The starting design is a nanobody set against a KTSC domain-containing protein from Bacillota.

Target: MNPVRSSHLKAVGYDEESRTMRVEFHNGIYLYFDVPRTVYEGLLRAPSKGRFHAARIKYKYRYQKDTEVYSLIS

Starting design: QVQLAESGGGLVQPGGSLRLSCSASGGINRYPITGWYRQAPGKQRELVASIISFPNSITNYADSVKGRFTISRDNVEKRVYLEMNNLKPEDTAVYYCNARRSSDNYWGQGTQVTVSS

The two are predicted to dock like this:
């Protein structure tokens, strides 16, 4: 996880093999699936990570909040 | 089509230990969310432990197994493990490996764990 300076984002991490990005917000942790590494790197370099997330990530990639990944699945 | 394979189940006395292992065709490392569930006869399948594979792994455990069970993931061997210590009769169940990514959700066939004197 890489700490970042942002009013909304605390840290970002990326796993190459699963192509999964984890974003730690002050209000929770989210997993974004099938994210190209270039998008992760773009977020790291962005002048406003919150705006980059809103513009390039939030509505483009499927995601789950960390607490939701522990729910029972049948 | 992904297939999960569990191993390490068996019969053990109370207080004993077992180590379950799970692998996936194509490699378990492709699934950021993996875990173990169990189902005893007449009961619903319940979460035992889960691990989110990331630079800093996040684990979660059912209250009934905390302090006794440890989930781990080996990215070199590409396996997910469940180390079960101080086993009790109430741990008797079929244990299932689970692997998830996005909308994909895969289950193994299960391995029987029986704790009996």
């Amino acid at each position: 996880m890489n700490p970042v300076r942002s009013s909304h984002l605390k840290a970002v991490g990326y796993d190459e093999e699963s192509r999964t990005m984890r974003v730690e917000f002050h209000n929770g942790i989210y997993l974004y699936f099938d994210v190209p590494r270039t998008v992760y790197e773009g977020l790291l370099r962005a002048p406003s990570k919150g705006r980059f997330h809103a513009a390039r990530i939030k509505y483009k990639y499927r995601y789950q909040k960390d607490t939701e990944v522990y729910s029972l699945i049948s | 089509q992904v297939q999960l394979a569990e191993s390490g189940g068996g019969l053990v006395q109370p207080g004993g230990s077992l180590r379950l292992s799970c692998s996936a065709s194509g490699g378990i490392n492709r699934y950021p969310i993996t875990g173990w569930y169990r189902q005893a006869p007449g009961k619903q399948r319940e979460l035992v432990a889960s691990i989110i594979s990331f630079p800093n792994s996040i684990t979660n455990y059912a209250d009934s197994v905390k302090g006794r069970f440890t989930i781990s993931r080996d990215n070199v061997e590409k396996r997910v493990y469940l180390e079960m210590n101080n086993l009790k009769p109430e741990d008797t169940a079929v244990y299932y490996c689970n692997a998830r990514r996005s909308s994909d959700n895969y289950w193994g066939q299960g391995t029987q764990v029986t704790v009996s004197s």

The binder's CDR2 lays F54 across the target's strands, CDR1 and CDR3 reach its loops, and framework residues lean on helical target residues Y70 and I73. Numbering is sequential along each chain, with no antibody scheme. Edited positions are the binder's, and the residues they contact are the target's. Every structure and effect on binding here is computed, not measured. Each variant is compared with the baseline, the best design so far.

Q: In CDR3, R101 salt-bridges D34 and hydrogen-bonds to S18's backbone, while S103 grazes R62. True or false: the R101Y/S103Y variant is predicted to bind less tightly than the starting design.

A: False; predicted binding is far tighter, and this becomes the baseline. The pose shifts. Y101 packs on S18 and F33 and hydrogen-bonds to T20 and nearby backbone, while Y103 lies on R62 and Q64. Tyrosine's broad ring and polar tip probably suit this mixed surface, though neither edit is isolated.

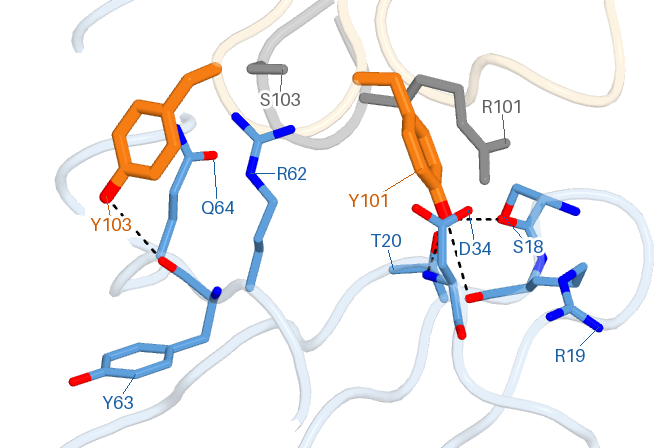
R101Y and S103Y near target S18, D34, R62 and Q64, with old side chains gray, new ones orange and target residues blue. Throughout, dashed lines are the polar contacts of just the one model drawn; the text goes by what most predictions agree on, which may be fewer bonds.

Q: F54 covers G13, Y14, D15, T20 and R22; Y103 rests on R62 and Q64. Does F54T/Y103V strengthen predicted binding?

A: No, it gets weaker. In a shifted pose, T54 keeps only R22 and V103 only R62. These short side chains probably cover too little surface.

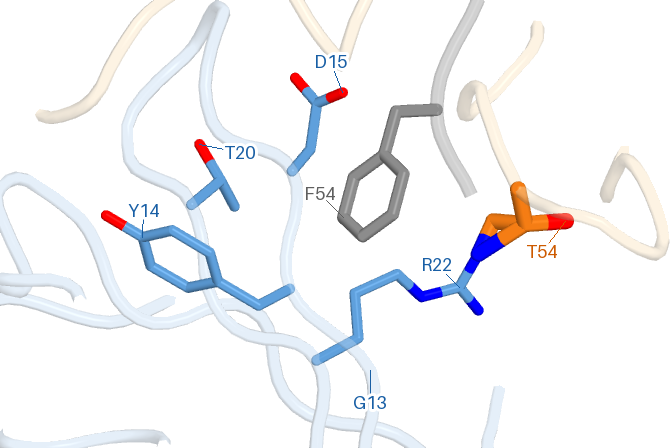
F54T beside target Y14, D15, T20 and R22.

Q: In CDR2, I52 packs against Y70 and I73. Does I52W bring about stronger predicted binding?

A: No, it weakens greatly, and no reliable pose emerges. The bulky indole may be hard to accommodate in this design.

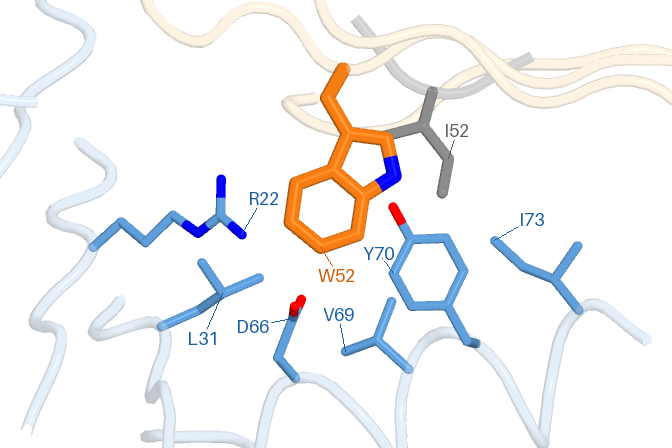
I52W near target L31, Y70 and I73.

Q: F54 covers the strands, Y101 touches S18 and F33, and Y103 touches R62 and Q64. True or false: F54W/Y101L/Y103G is predicted to bind less tightly.

A: True, far less tightly, with no dependable placement. Losing both tyrosines is a plausible cause, but W54 may contribute.

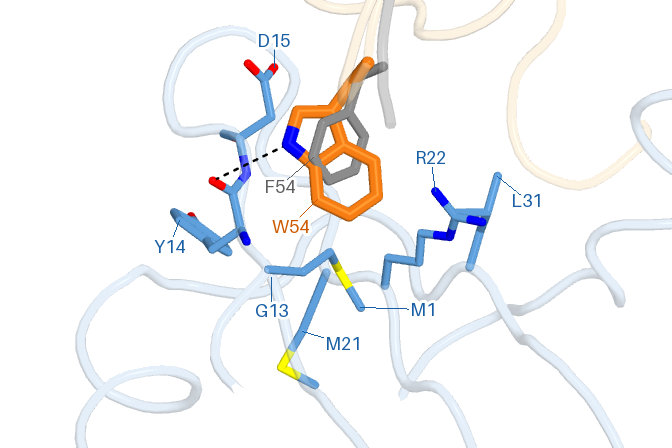
F54W near target Y14, D15, R22 and L31.

Q: R30 in CDR1 brushes E17 and S18; Y101 packs on F33 and bonds to the neighboring loops. Does R30N/Y101N strengthen modelled binding?

A: No, it becomes much weaker, and the pose is uncertain. Since R30 contributes little contact, the missing tyrosine is the likelier cause.

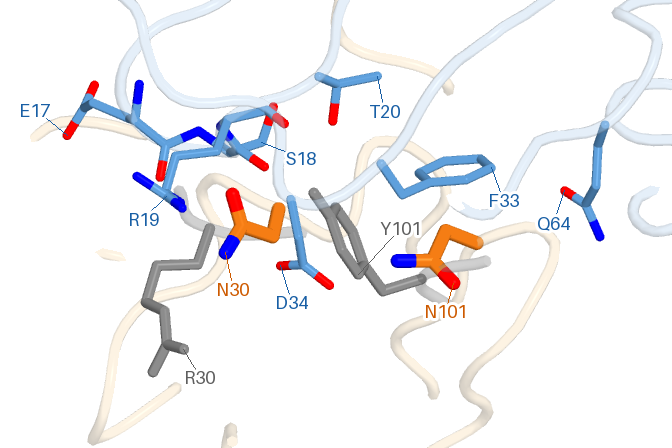
Y101N and R30N near target E17, S18, F33 and D34, with the variant laid onto the earlier pose.

Q: S102 touches F33 and hydrogen-bonds to R62 and Q64. Does S102F bring about stronger predicted binding?

A: Yes, and it joins the baseline. F102 packs on F33, R62 and Q64. Burying a ring against the aromatic and the two long side chains apparently outweighs the serine's hydrogen bond to R62.

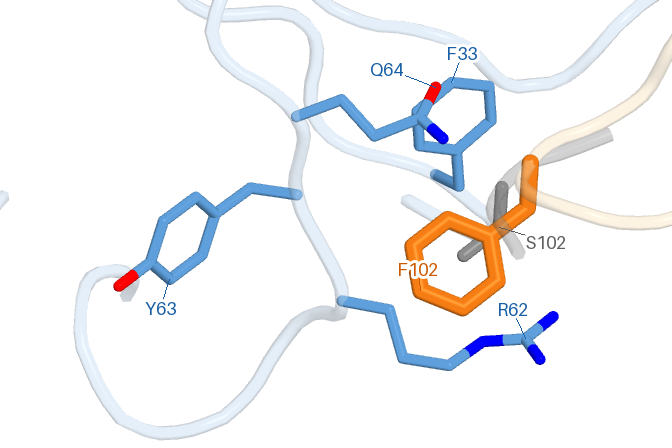
S102F among target F33, R62 and Q64.

Q: I52 now packs only on Y70. True or false: I52W is predicted to bind less tightly than this baseline.

A: True, by a wide margin. W52 adds R22, L31 and D66, but binder Y37 and R100 lose backbone hydrogen bonds to target I73 and L72. The larger ring may disturb the fit along the helix.

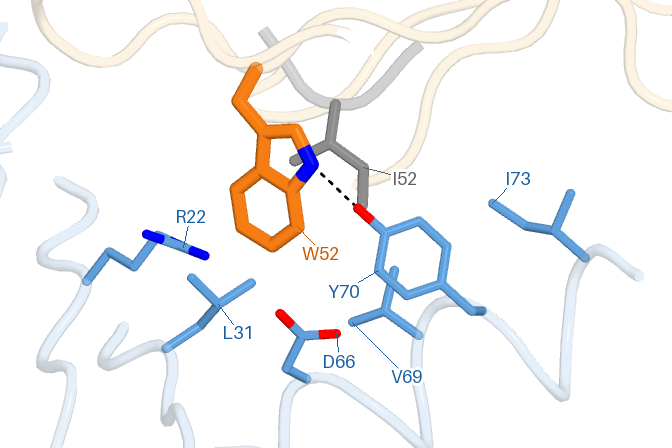
I52W near target R22, L31, D66 and Y70.

Q: F54 spans the strands, Y101 bonds to D34 and loop backbone, and F102 packs on F33, R62 and Q64. Does F54L/Y101F/F102L strengthen predicted binding?

A: No, it gets far weaker. L102 keeps the same partners, L54 covers less, and F101 retains only F33. The lost tyrosine hydroxyl may matter, but three edits share the result.

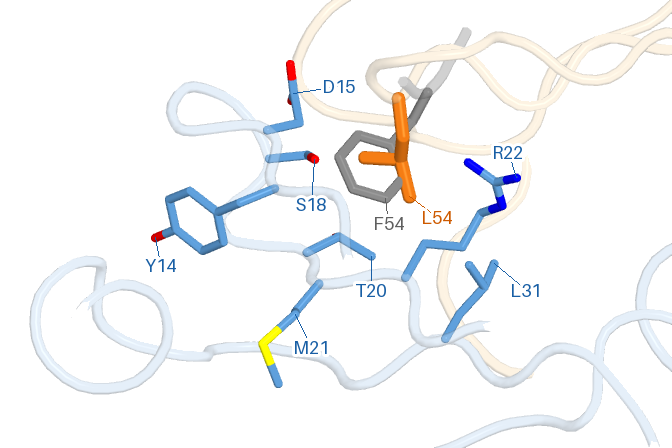
F54L beside target D15, T20 and R22.

Q: Y31 skims S18, F54 spans the strands, and P55 rests on R22. Does Y31F/F54L/P55S bring about stronger computed binding?

A: Yes, and all three carry forward. F31 still skims S18, and L54 touches only Y14 and R22. However, S55 forms a backbone-to-backbone hydrogen bond with Y14, and binder R73 salt-bridges target D15. Replacing proline frees a backbone NH, which may help offset the reduced packing.

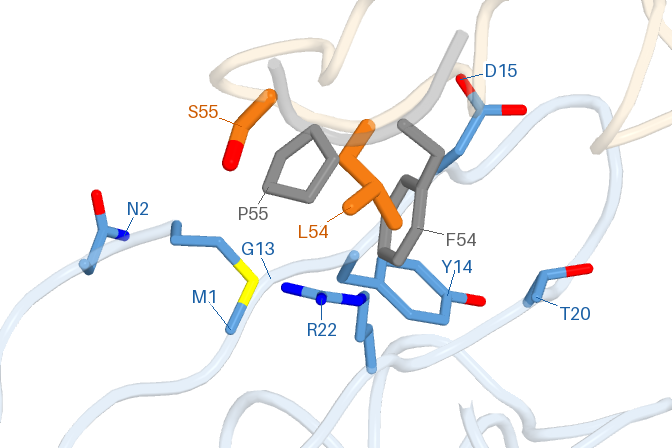
F54L and P55S near target Y14, D15 and R22.

Q: R100 lies on L72 and I73, and F102 on F33, R62 and Q64. True or false: R100V/F102Y is predicted to bind less tightly.

A: True, much less tightly. V100 keeps only I73, while Y102 retains all its partners. These modest changes hardly explain the drop, though the added hydroxyl might be awkward to bury.

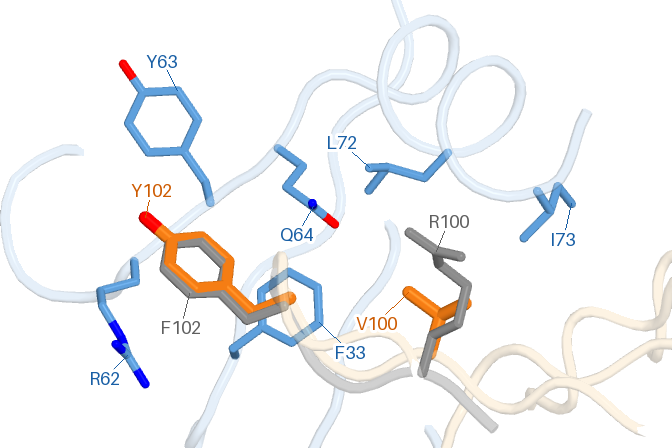
F102Y and R100V near target F33, R62, Q64 and I73.

Q: L54 touches Y14 and R22, R100 the helix, and F102 the patch around F33. Does L54F/R100V/F102Y strengthen predicted binding?

A: No, it gets far weaker. F54 regains broad strand coverage, while V100 loses L72 and Y102 stops packing on Q64. Restoring the ring at 54 evidently cannot rescue the other two edits.

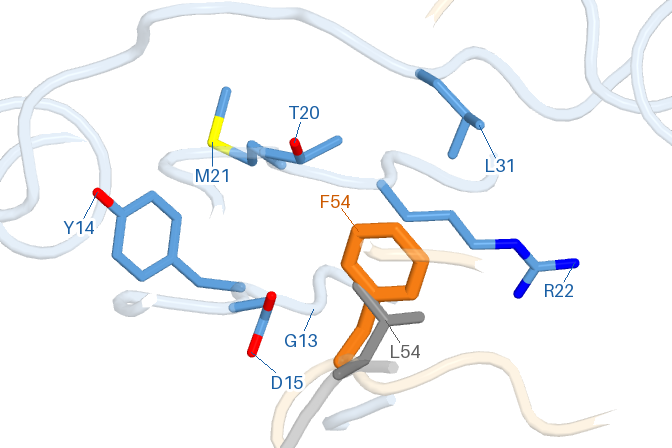
L54F over target Y14, T20, R22 and L31.

Q: I52 touches Y70, L54 touches Y14 and R22, and F102 sits by F33. Does I52W/L54F/F102Y bring about stronger predicted binding?

A: No, it weakens. W52 and F54 both spread widely, but Y102 again loses its packing on Q64, and binder R73 loses target D15. Extra contacts in CDR2 may come at a cost elsewhere.

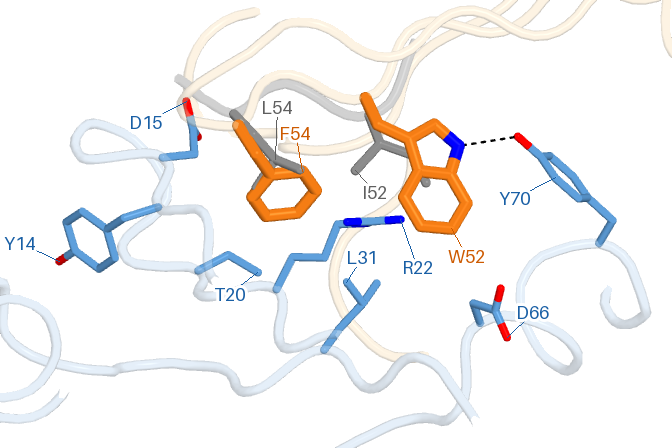
L54F and I52W near target Y14, R22, L31 and Y70.

Q: I52 meets Y70, L54 meets Y14 and R22, and S57 has no consistent partner. True or false: I52W/L54F/S57P is predicted to bind less tightly.

A: True. Both rings pack broadly and P57 makes no lasting contact, while binder Y37 loses its bond to target I73. Proline might constrain CDR2 unfavorably, but the contacts leave the cause open.

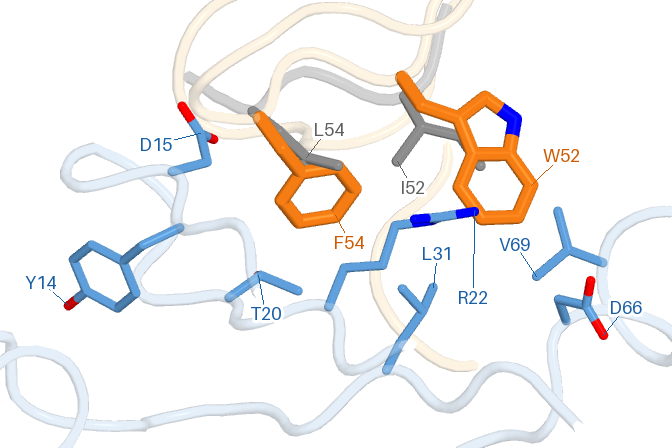
L54F and I52W near target R22, L31, D66 and V69.

Q: In CDR1, P32 rests on S18 and T20. Does P32R strengthen modelled binding?

A: No, it gets much weaker. The binder takes a different pose, with R32 salt-bridging D66 and E68. A long, charged side chain probably fits poorly where the compact proline sits.

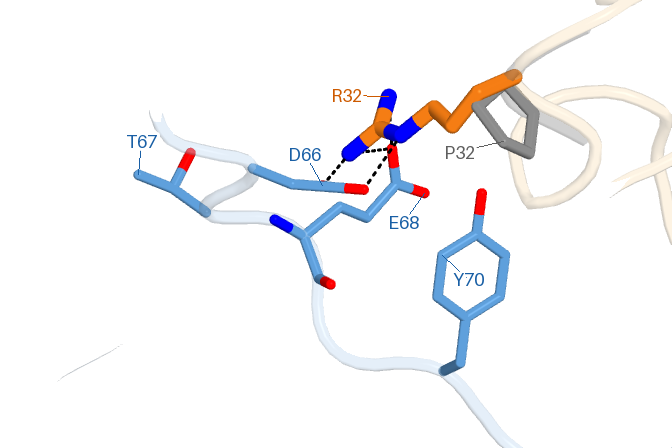
P32R near target D66, E68 and Y70, with the earlier binder laid onto the variant's pose.

Q: I52 touches Y70, R100 touches L72 and I73, and F102 touches F33, R62 and Q64. Does I52W/R100V/F102Y bring about stronger predicted binding?

A: No, it weakens sharply. W52 packs only on R22, V100 moves to V69, and Y102 stops packing on Q64. F102Y recurs in weaker variants, making it a suspect, although it never appears alone.

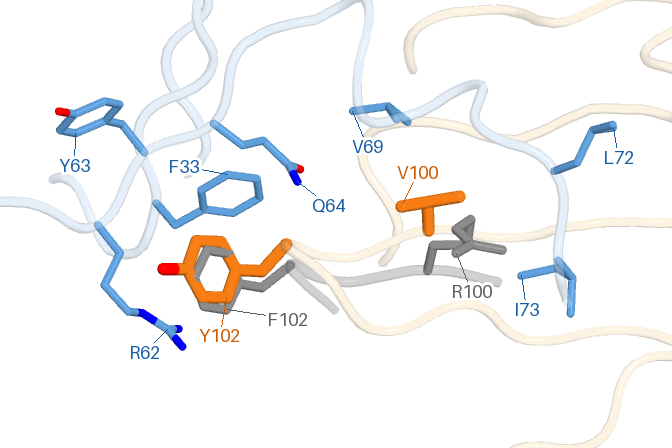
F102Y and R100V near target F33, R62 and V69.

Q: I33 brushes L31, V69 and I73, S55 pairs with Y14's backbone, and Y103 packs on Q64, E68 and L72, hydrogen-bonding to E68. True or false: I33V/S55R/Y103L is predicted to bind less tightly.

A: True, far less tightly, with no trustworthy pose. Leucine cannot make the bond to E68, and arginine may crowd the backbone pairing, but their effects cannot be separated.

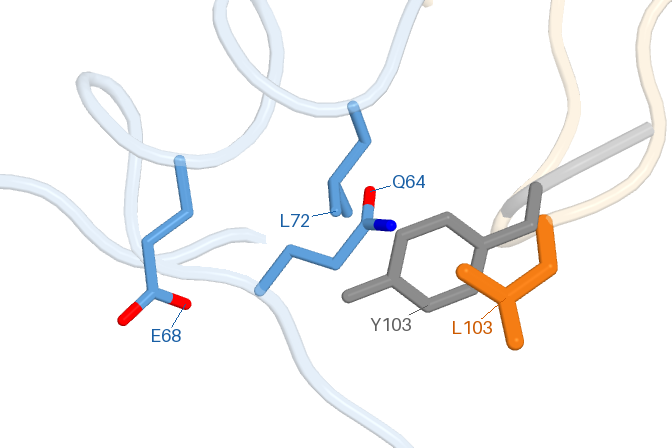
Y103L near target Q64, E68 and L72.

Q: I52 contacts Y70, L54 contacts Y14 and R22, and F102 contacts F33, R62 and Q64. Does I52L/L54F/F102S strengthen predicted binding?

A: No, it gets far weaker. L52 keeps Y70 and F54 covers more strand, but S102 holds only F33. Undoing the earlier favorable S102F is the likeliest cause.

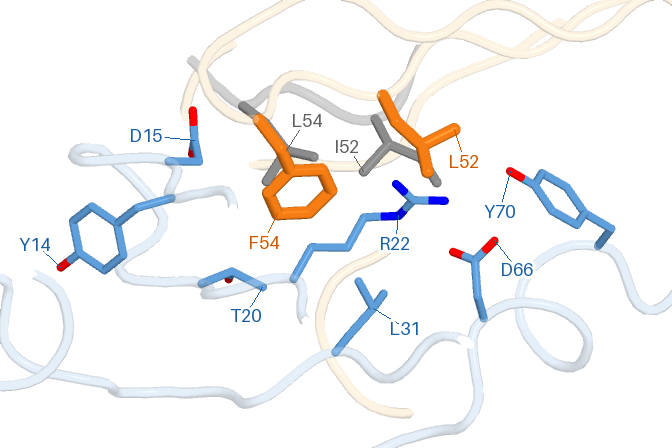
L54F and I52L near target Y14, R22, L31 and Y70.

Q: I52 packs on Y70, L54 on Y14 and R22, and R100 on L72 and I73. Does I52W/L54F/R100V bring about stronger predicted binding?

A: Yes, and this becomes the baseline. W52 packs on L31, D66, V69 and Y70, F54 spans the strands, and V100 touches I73. A smaller residue at 100 may let both rings settle, provided F102 stays. The gain belongs to the combination, since each edit also appears in weaker variants.

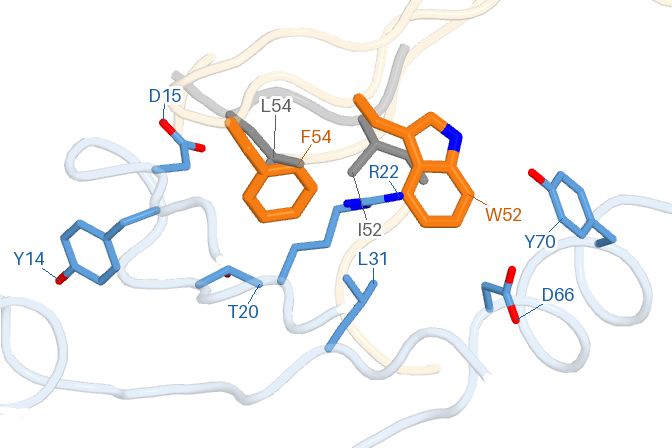
L54F and I52W among target Y14, R22, L31, D66 and Y70.

Q: F31 grazes S18, N98 grazes I73, and Y101 packs on F33 and hydrogen-bonds to D34. True or false: F31M/N98D/Y101N is predicted to bind less tightly.

A: True, far less tightly, and its placement is uncertain. Losing Y101 is again a plausible cause, though a new charge near hydrophobic I73 could also hurt.

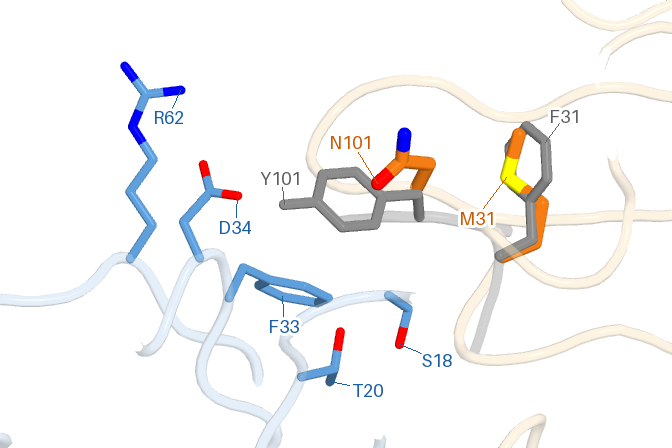
Y101N and F31M near target S18, F33 and D34.

The best design carries Y31F, I52W, P55S, R100V, R101Y, S102F and S103Y, with F54 restored. It has a confidently modelled interface and is predicted to bind far more tightly than the start.

Final design: QVQLAESGGGLVQPGGSLRLSCSASGGINRFPITGWYRQAPGKQRELVASIWSFSNSITNYADSVKGRFTISRDNVEKRVYLEMNNLKPEDTAVYYCNAVYFYDNYWGQGTQVTVSS

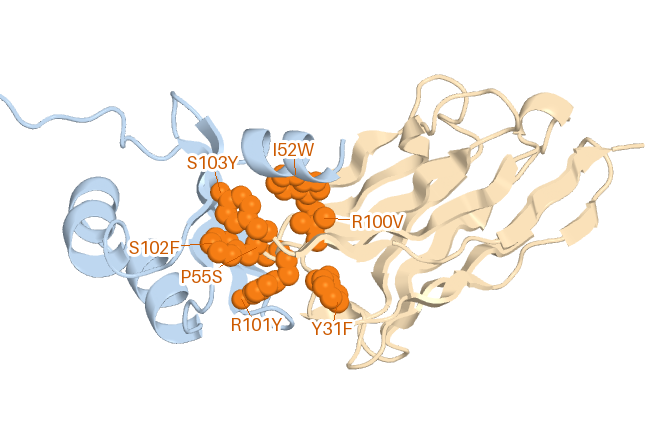
The final complex, with the target pale blue, the binder pale orange and side chains that differ from the start as orange spheres.

For this target, the predictions favor an aromatic run in the binder's CDR3: Y101 against target F33 and D34, F102 against F33, R62 and Q64, and Y103 against Q64 and E68. Position 102 has the clearest single-edit support, while the tyrosines are supported only by combined edits.

On the target's strands, they favor a hydrophobic side chain at binder position 54, with phenylalanine covering most and leucine workable, beside an S55 that pairs with target Y14's backbone. Tryptophan at 52 suits target L31, V69 and Y70, but is favored only together with F54, V100 and F102.

The predictions argue against arginine at binder position 32, W52 introduced alone, and combinations that remove Y101 or Y103 or put serine or tyrosine at 102. A side chain that touches more of the target does not by itself promise tighter predicted binding.